# Shaping a minibinder against LolA

Our target was LolA from Gammaproteobacteria, the carrier protein that ferries lipoproteins to the outer membrane. The site lay mainly on two helical stretches of the target, with a neighboring strand and loops, and it mixed hydrophobic side chains with charged ones.

The target sequence: MKKPIKNPSCLKLLLLLPVLLPANAAHAVDTEWKVMQRMQSDTAVRIAYRETRILELIDQPWQGSGYLYSLAPDLMIKEQLQPERVLMGIKGDRMLYFDPVNNLRHRGELDAANPLSLHIAFFNALVNADVALLHRVYRVDFDAREQDWLMTLKPRRGDRSGLTVVISGQPGQQAERIEIRQADGDFSEFLLRKDAEGEAIETEVNRLYKELQGN

The starting minibinder, 93 residues long: SIKKYRVYQFKQKNGKIKVIIEDEDDDLAAIVSIEDGEPVVEFYDEDFEVTNAEYDDGKLFFYNEDGELVLELDLSELNEENDQLEIEVTLVD

Modelled complex:
């Protein structure tokens, strides 16, 4: 079973690699890492969103809107304001949910064993520039094109829905669109716009987190 | 036998480095986080026969349980202009 790799000189013998050298003219081209870094700030961030859902059994698209918040290193809160107020958040490995209109609370764990985490982990990874989390949960493909860049995410395991997430933006710009598709034809689109940052936003994030906790 | 791995390398502006290693089936083998010269490894693949890693002079060294060097990655090409690299590594046992 255990076959130790006994020849550490394999790198020398195999003359690896093209090492991809961004020192060519393409160094201004978007990369996965540059895109991830554009979403993060040293302070709390608020991102406005509009969501459109197209479901096979509903003739008219559902629409919602609200905010995504981040507070480094590990807090993300999604506050839906329309059509009804709903809070969802991730703190470390915990997922929290609060529907104040119906007074419903849920919690869970953000890990590969929890299939619900597949639908929210990319928000947390994106707003906190957490490339390790992103690759831990998803296979990541990044494509810098002339008119845009695309980051395509597919769950590594535990996915029963055929989930594909595509995050995109204009060249040199932060993420502005997230498309979420499932094999059954369900589709969601988020349009994102960075709205605010700073100490006032940090105060708001902490207030929302206390509300999510039930305090 | 011959084992191939794909290695993604990311360097943050604050000097932190992330290295993501996938096998040829696109399954995770390891994730390495390097902060202040100290590597911390998350292992995902029992067939990736590495138990320890060291980082020195821009290079990441992986050792097996017998203390033998099994893989060396030169991360010195990473900088603020070249902050992401992808390579393929072939190991022979």
């Amino acid at each position: 079973m255990k076959k130790p790799i006994k020849n550490p000189s394999c790198l020398k013998l195999l003359l690896l690699l093209p090492v991809l050298l961004p020192a060519n003219a393409a160094h201004a081209v978007d990369t996965e890492w540059k895109v991830m870094q554009r979403m993060q700030s040293d302070t709390a961030v608020r991102i406005a969103y509009r969501e459109t859902r197209i479901l096979e059994l509903i003739d008219q698209p559902w629409q919602g809107s609200g905010y995504l918040y981040s507070l480094a290193p590990d807090l993300m809160i999604k506050e839906q304001l329309q059509p009804e107020r709903v809070l969802m958040g991730i703190k470390g490995d915990r997922m929290l949910y609060f529907d104040p209109v119906n007074n419903l609370r849920h919690r869970g764990e953000l890990d590969a064993a929890n299939p619900l985490s597949l639908h929210i982990a990319f928000f947390n990874a994106l707003v906190n520039a957490d490339v390790a989390l992103l690759h831990r949960v998803y296979r990541v493909d990044f494509d810098a094109r002339e008119q845009d860049w695309l980051m395509t995410l597919k769950p590594r395991r535990g996915d029963r829905s055929g989930l594909t997430v595509v995050i995109s933006g204009q060249p040199g710009q932060q993420a502005e669109r997230i498309e979420i598709r499932q094999a059954d034809g369900d589709f969601s689109e988020f349009l994102l716009r960075k709205d605010a940052e700073g100490e006032a936003i940090e105060t708001e994030v902490n207030r929302l987190y206390k509300e999510l906790q039930g305090n | 036998s011959i084992k191939k791995y794909r290695v993604y390398q990311f360097k943050q502006k604050n000097g932190k480095i992330k290295v993501i290693i996938e096998d040829e089936d696109d399954d995770l083998a390891a994730i390495v986080s390097i902060e202040d010269g100290e590597p911390v490894v998350e292992f995902y693949d029992e067939d990736f026969e590495v138990t320890n890693a060291e980082y020195d002079d821009g290079k990441l060294f992986f050792y097996n349980e017998d203390g033998e060097l099994v893989l060396e990655l030169d991360l010195s090409e990473l900088n603020e202009e070249n902050d992401q690299l992808e390579i393929e590594v072939t190991l022979v046992d």

Every structure and binding outcome here was predicted by a model, and none was measured in an assay. At each step, a script mutated the best binder so far, which we will call the parent sequence. Mutations always refer to the binder.

## 1. N82L and Q84K

We began with N82L and Q84K. Asn82, in a loop, had no steady contact with LolA, while Gln84, on strand 8, hydrogen bonded to the backbone of the target's Glu32 and Trp33.

The predicted outcome for binding was a steep decline. The model could no longer place the binder with confidence. Losing the glutamine's hydrogen bonds may have been responsible, but the mutations were not tried separately.

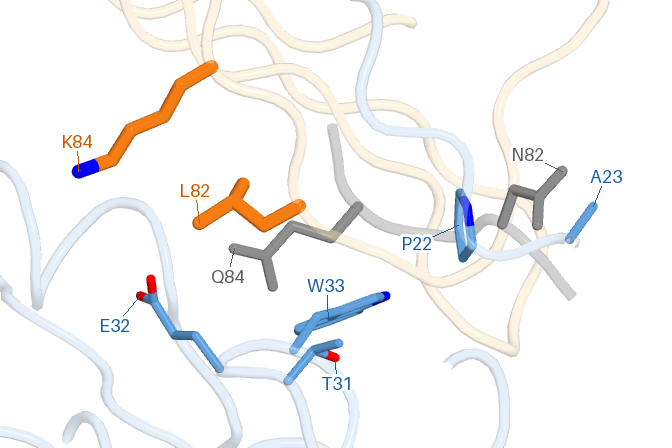
Q84K and N82L, laid onto the parent's pose near target Thr31, Glu32 and Trp33, with old side chains gray, new ones orange and target residues blue. Throughout, dashed lines are the polar contacts of just the one model drawn; the discussion ignores those that don't recur across predictions.

## 2. E65Q

E65Q removed the charge from a loop glutamate that made no regular contact with the target.

The mutant was expected to bind about as avidly as the parent sequence, which we kept. Gln65 also stayed off the interface. In a shifted pose, the binder's Tyr8 reached target His135 and its Gln84 hydrogen bonded to Thr31, without apparent benefit.

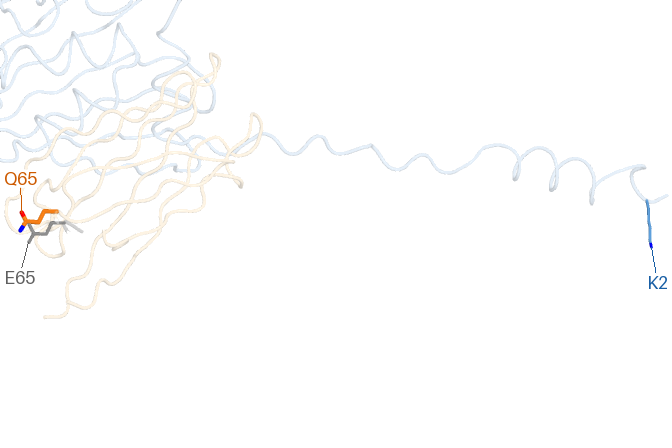
E65Q, with target Lys2.

## 3. L28E and E42Q

Next came L28E and E42Q. Leu28, in a loop, rested against the target's Arg156, and Glu42, on strand 4, formed a salt bridge with its Arg136.

Given these mutations, the binder was predicted to bind far worse. No reliable pose emerged. We might have expected glutamate to suit an arginine, but an arginine also offers a hydrocarbon stem for packing. Losing that packing, the salt bridge or both could explain the result.

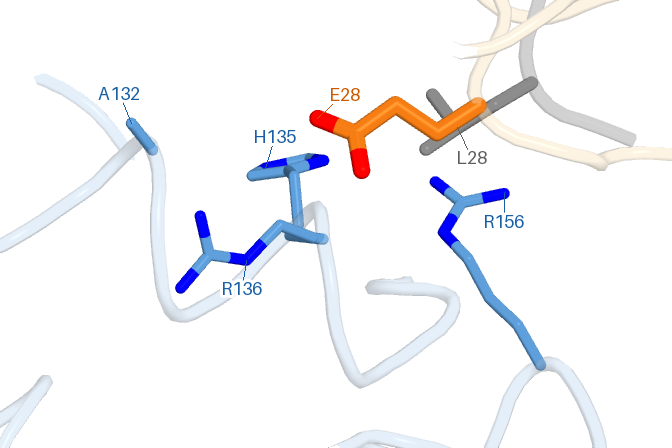
L28E, with target Ala132, His135, Arg136 and Arg156.

## 4. I20Q and N64D

I20Q replaced a strand 2 isoleucine that lay against target His135, and N64D changed a loop residue with no lasting target contact.

In the model, this sequence bound much more loosely, and its placement was uncertain. The likelier cause was a polar amide where a hydrophobic side chain had met the histidine ring, although Asp64 could have contributed.

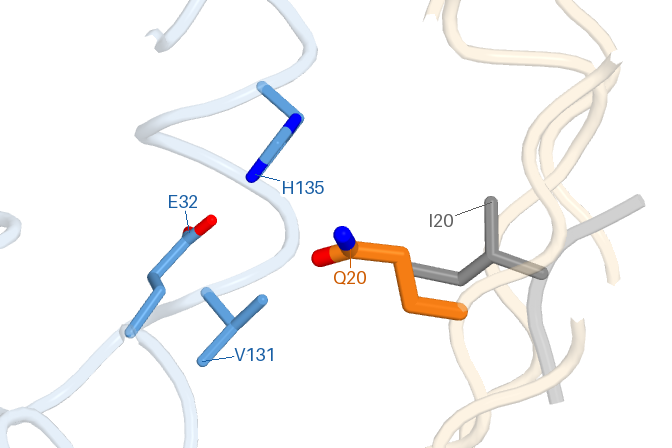
I20Q, with target Glu32, Val131 and His135.

## 5. F10Q

F10Q came alone. Phe10, on strand 1, nestled among the target's Glu32, Trp33, Val131 and His135.

LolA was predicted to find this mutant a far looser partner, with no convincing pose. The phenyl ring had bridged both helical stretches, and a smaller, polar glutamine probably could not fill that space.

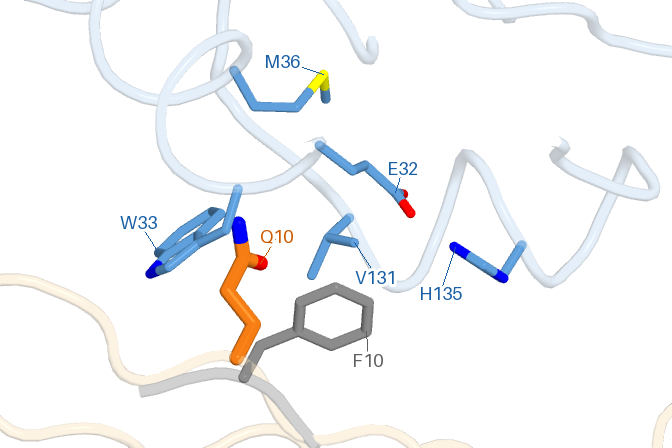
F10Q, laid onto the parent's pose among target Glu32, Trp33, Met36, Val131 and His135.

## 6. E46Q and E81Q

E46Q and E81Q neutralized two loop glutamates. Glu46 had no stable target contact, and Glu81 only grazed the target's Lys34.

The computed outcome was a decline in binding. Each glutamine behaved much like its predecessor, while the pose shifted and brought binder Ile31 against target Ala132. These contacts did not explain the loss, though weaker attraction to a site with several positive charges was a possibility.

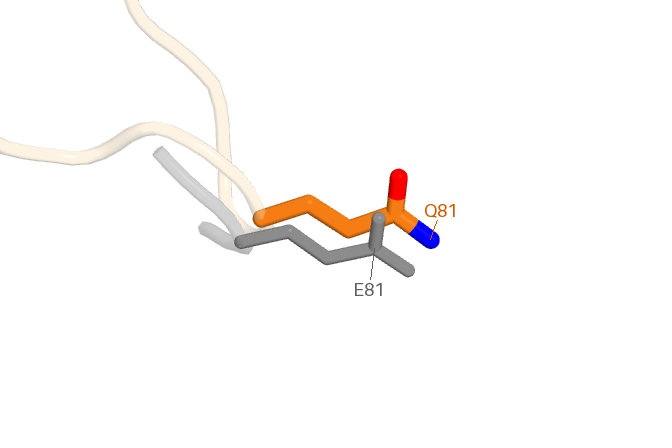
E81Q, with no target residue close enough to be drawn.

## 7. E80I

E80I changed a loop glutamate that just brushed the target's Lys34.

This mutant was expected to bind far more avidly, and it became the parent sequence. Ile80 packed against target Trp33 and Lys34, and its backbone hydrogen bonded to Thr31. As the pose shifted, the binder's Lys11 and Lys13 gained hydrogen bonds to Gln37, while some contacts disappeared, including the salt bridge from its Asp83 to Lys34. Covering the tryptophan with a hydrophobic side chain probably outweighed those losses.

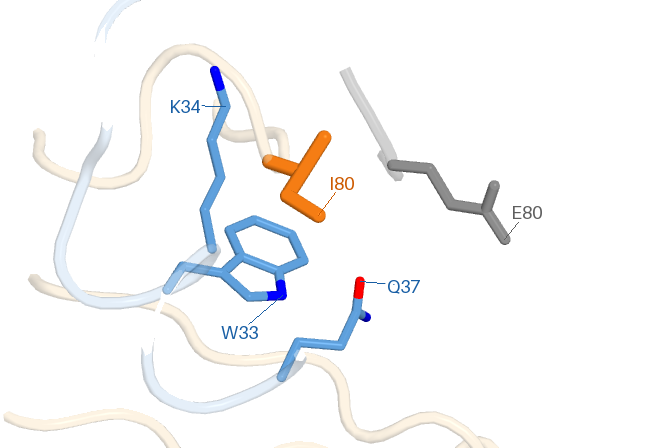
E80I, with the old binder laid onto the new pose beside target Trp33, Lys34 and Gln37.

## 8. L28V and E81L

L28V shortened the leucine lying against target Arg156, and E81L replaced a glutamate that now formed a salt bridge with target Lys34.

With this pair, the binder was expected to bind much worse. The model found no pose it could trust. Valine is hydrophobic but may have lacked the reach, and leucine could not keep the salt bridge; either might have mattered.

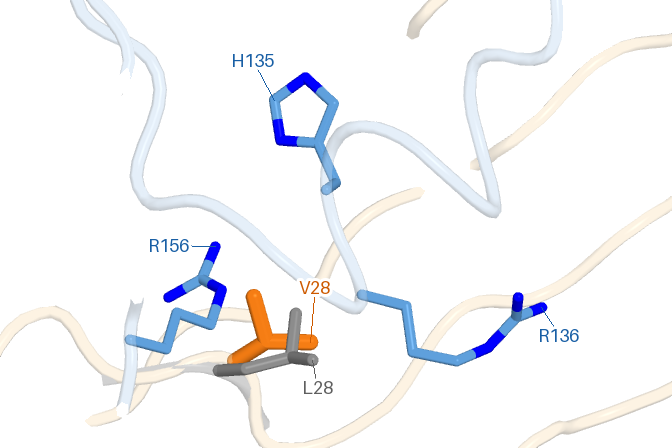
L28V, laid onto the parent's pose near target His135, Arg136 and Arg156.

## 9. Y8K and D26G

We then tried Y8K and D26G. Tyr8, on strand 1, had no steady target contact, while the loop residue Asp26 hydrogen bonded through its backbone to the target's Arg139 and Arg156.

The sequence containing both was predicted to bind more tightly and became the new parent. Lys8 formed a salt bridge with target Glu32 and a hydrogen bond to the backbone of Val140, and Gly26 kept the bond to Arg156. The pose shifted, settling Phe10 against target Met36 and His135 while breaking hydrogen bonds from binder positions 11, 13 and 80. The new charge pair was a plausible cause, but glycine's flexibility could also have helped.

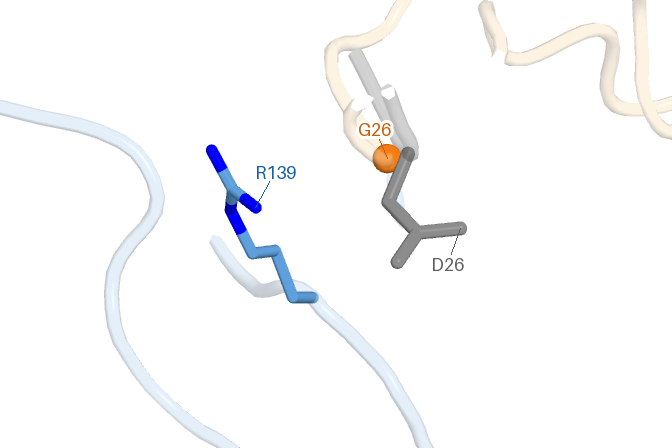
D26G, with target Arg139.

## 10. K11F and E81I

K11F altered a strand 1 lysine that leaned on target Trp33 and hydrogen bonded through its backbone to Gln37. E81I replaced a glutamate that by now had no consistent target contact.

LolA was expected to find this an essentially unchanged partner, so the parent stayed. Phe11 reproduced the lysine's contacts, and Ile81 made no steady ones. Position 11 apparently did not need its charge.

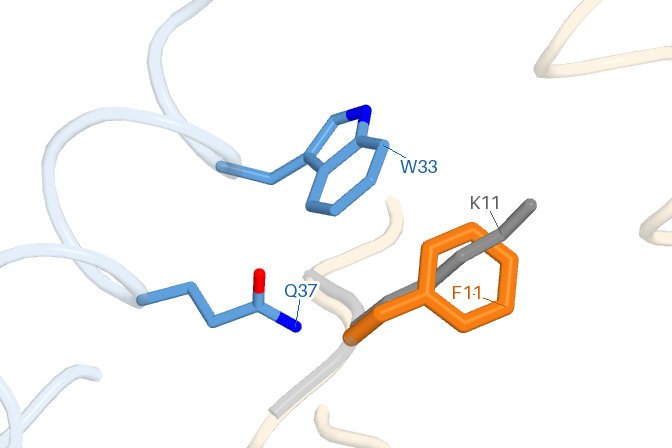
K11F, with the old binder laid onto the new pose beside target Trp33 and Gln37.

## 11. K11L and F61Y

K11L changed that same lysine, with its contacts to target Trp33 and Gln37. F61Y added a hydroxyl to a strand 6 residue outside the interface.

The predicted outcome was an improvement in binding, and both mutations were carried forward. Leu11 kept the same contacts, Tyr61 gained none, and binder Tyr44 lost its hydrogen bond to target Arg136. Perhaps leucine fitted the tryptophan better than lysine or phenylalanine did, or Tyr61 helped the fold; the contacts did not tell us.

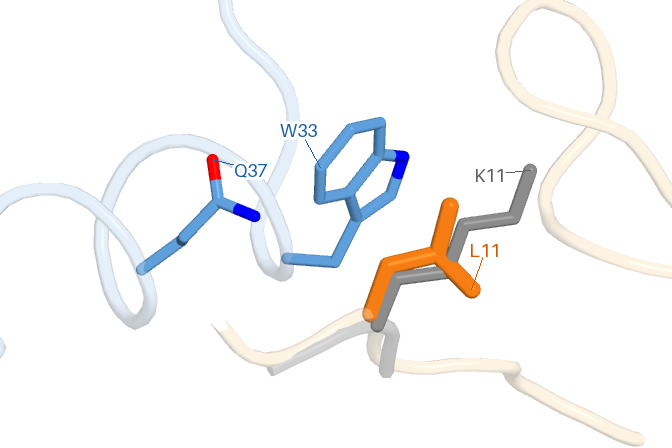
K11L, with target Trp33 and Gln37.

## 12. K13L and I80L

K13L and I80L both fell in loops. Lys13 lay along target Gln37 and Gln40 and hydrogen bonded with the latter, while Ile80 covered target Trp33.

The mutant was expected to bind less avidly than the parent. Leu13 kept the packing and its own backbone hydrogen bond but lost the bond to Gln40's backbone, and Leu80 came away from the tryptophan. The shifted pose gave binder Gln12 a hydrogen bond to target Ala129, but put binder Asp83 near the like-charged target Glu32. Either mutation could have caused the decline.

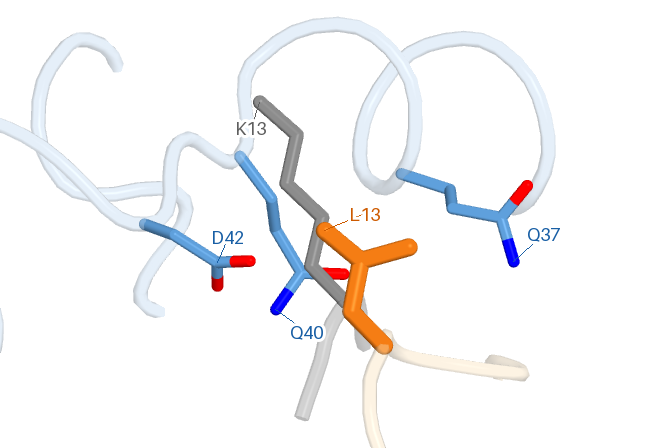
K13L, with the old binder laid onto the new pose beside target Gln37, Gln40 and Asp42.

## 13. Q12L

Q12L replaced a strand 1 glutamine that rested on the target's Gln40.

Given this mutation, the binder was predicted to bind worse. Yet Leu12 touched more of the target, adding Met36 and Val131 as the pose shifted. The contacts offered no clear explanation, though the extra packing may have nudged the binder out of a better fit.

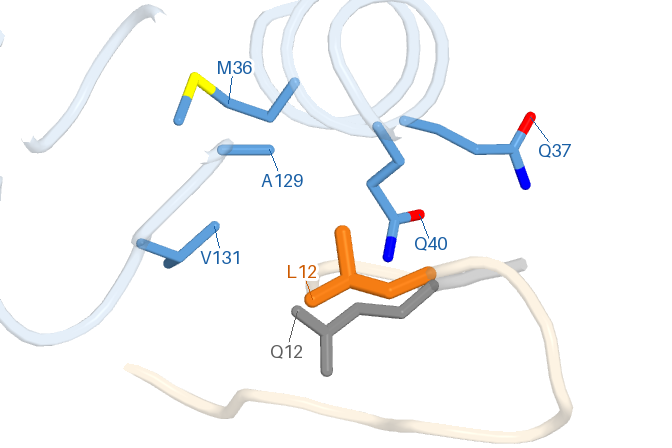
Q12L, with target Met36, Gln37, Gln40, Ala129 and Val131.

## 14. L28K

L28K, on its own, changed the loop leucine that sat against target Arg156.

The modelled sequence bound far more loosely. It adopted a different pose, in which Lys28 had no steady target contact. Charge repulsion probably played a part, but the poor results of the pairs containing glutamate or valine here were also consistent with a need for leucine's size and shape.

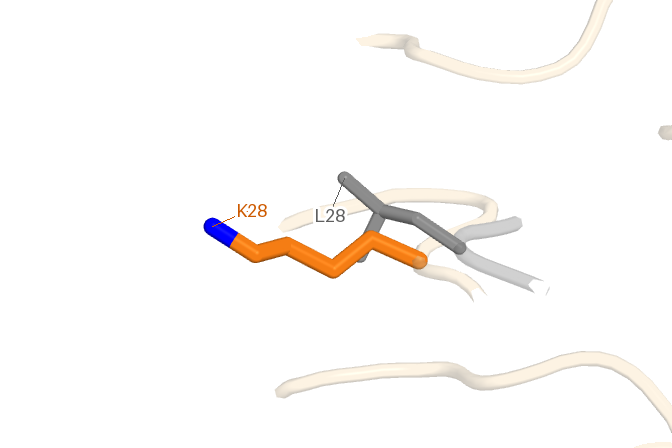
L28K, with the old binder laid onto the new pose and no target residue close enough to be drawn.

## 15. K8Y and Q12L

K8Y restored tyrosine where lysine had bonded to target Glu32 and Val140, and Q12L again replaced the glutamine beside target Gln40.

LolA was predicted to find this a much looser partner. Tyr8 held neither interaction, Leu12 packed as in step 13, and the shifted pose let binder Asn14 hydrogen bond to target Asp42. The decline exceeded that for Q12L alone, suggesting that Lys8 made a real contribution.

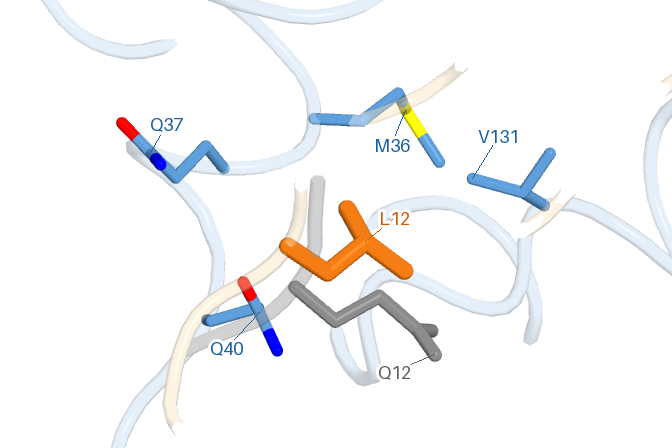
Q12L, with the old binder laid onto the new pose beside target Met36, Gln37, Gln40 and Val131.

## The resulting design

The best design overall came from step 11 and carried Y8K, K11L, D26G, F61Y and E80I. It was predicted to bind far better than the starting binder, with a confidently modelled interface.

Its sequence: SIKKYRVKQFLQKNGKIKVIIEDEDGDLAAIVSIEDGEPVVEFYDEDFEVTNAEYDDGKLYFYNEDGELVLELDLSELNIENDQLEIEVTLVD

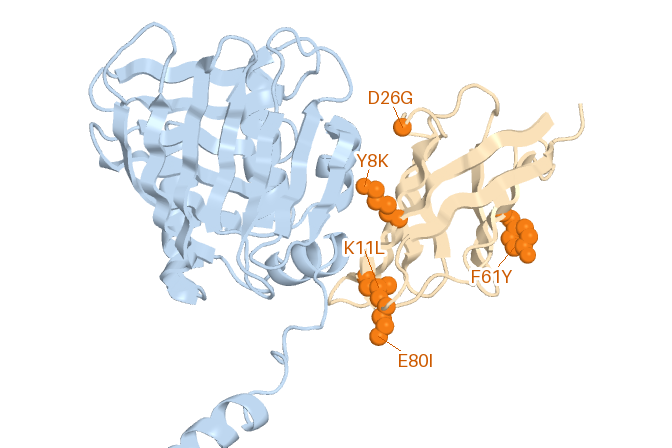
The final complex, with the target pale blue, the binder pale orange and side chains that differ from the start as orange spheres.

## What LolA wants from a binder

So what did the predictions favor? At the center, they favored hydrophobic packing: Phe10 between the target's helices, Ile80 on its Trp33 and Leu28 on its Arg156. The binder's Leu11 on Trp33 and Ile20 on Val131 and His135 fitted this picture, although neither was tested alone.

Around that center, they favored complementary charges, most clearly binder Lys8 opposite target Glu32. The binder's Glu22, Asp27 and Glu42 paired with target Arg156, Arg139 and Arg136, respectively, though their individual contributions remained untested. Beside the target's Gln40, the preferred designs kept polar Gln12 and Lys13.

The predictions argued against polar replacements at binder positions 10, 20 and 28, and especially against a positive charge facing Arg156. They also discouraged adding hydrophobic contact for its own sake, since leucine at position 12 touched more of LolA and still weakened predicted binding.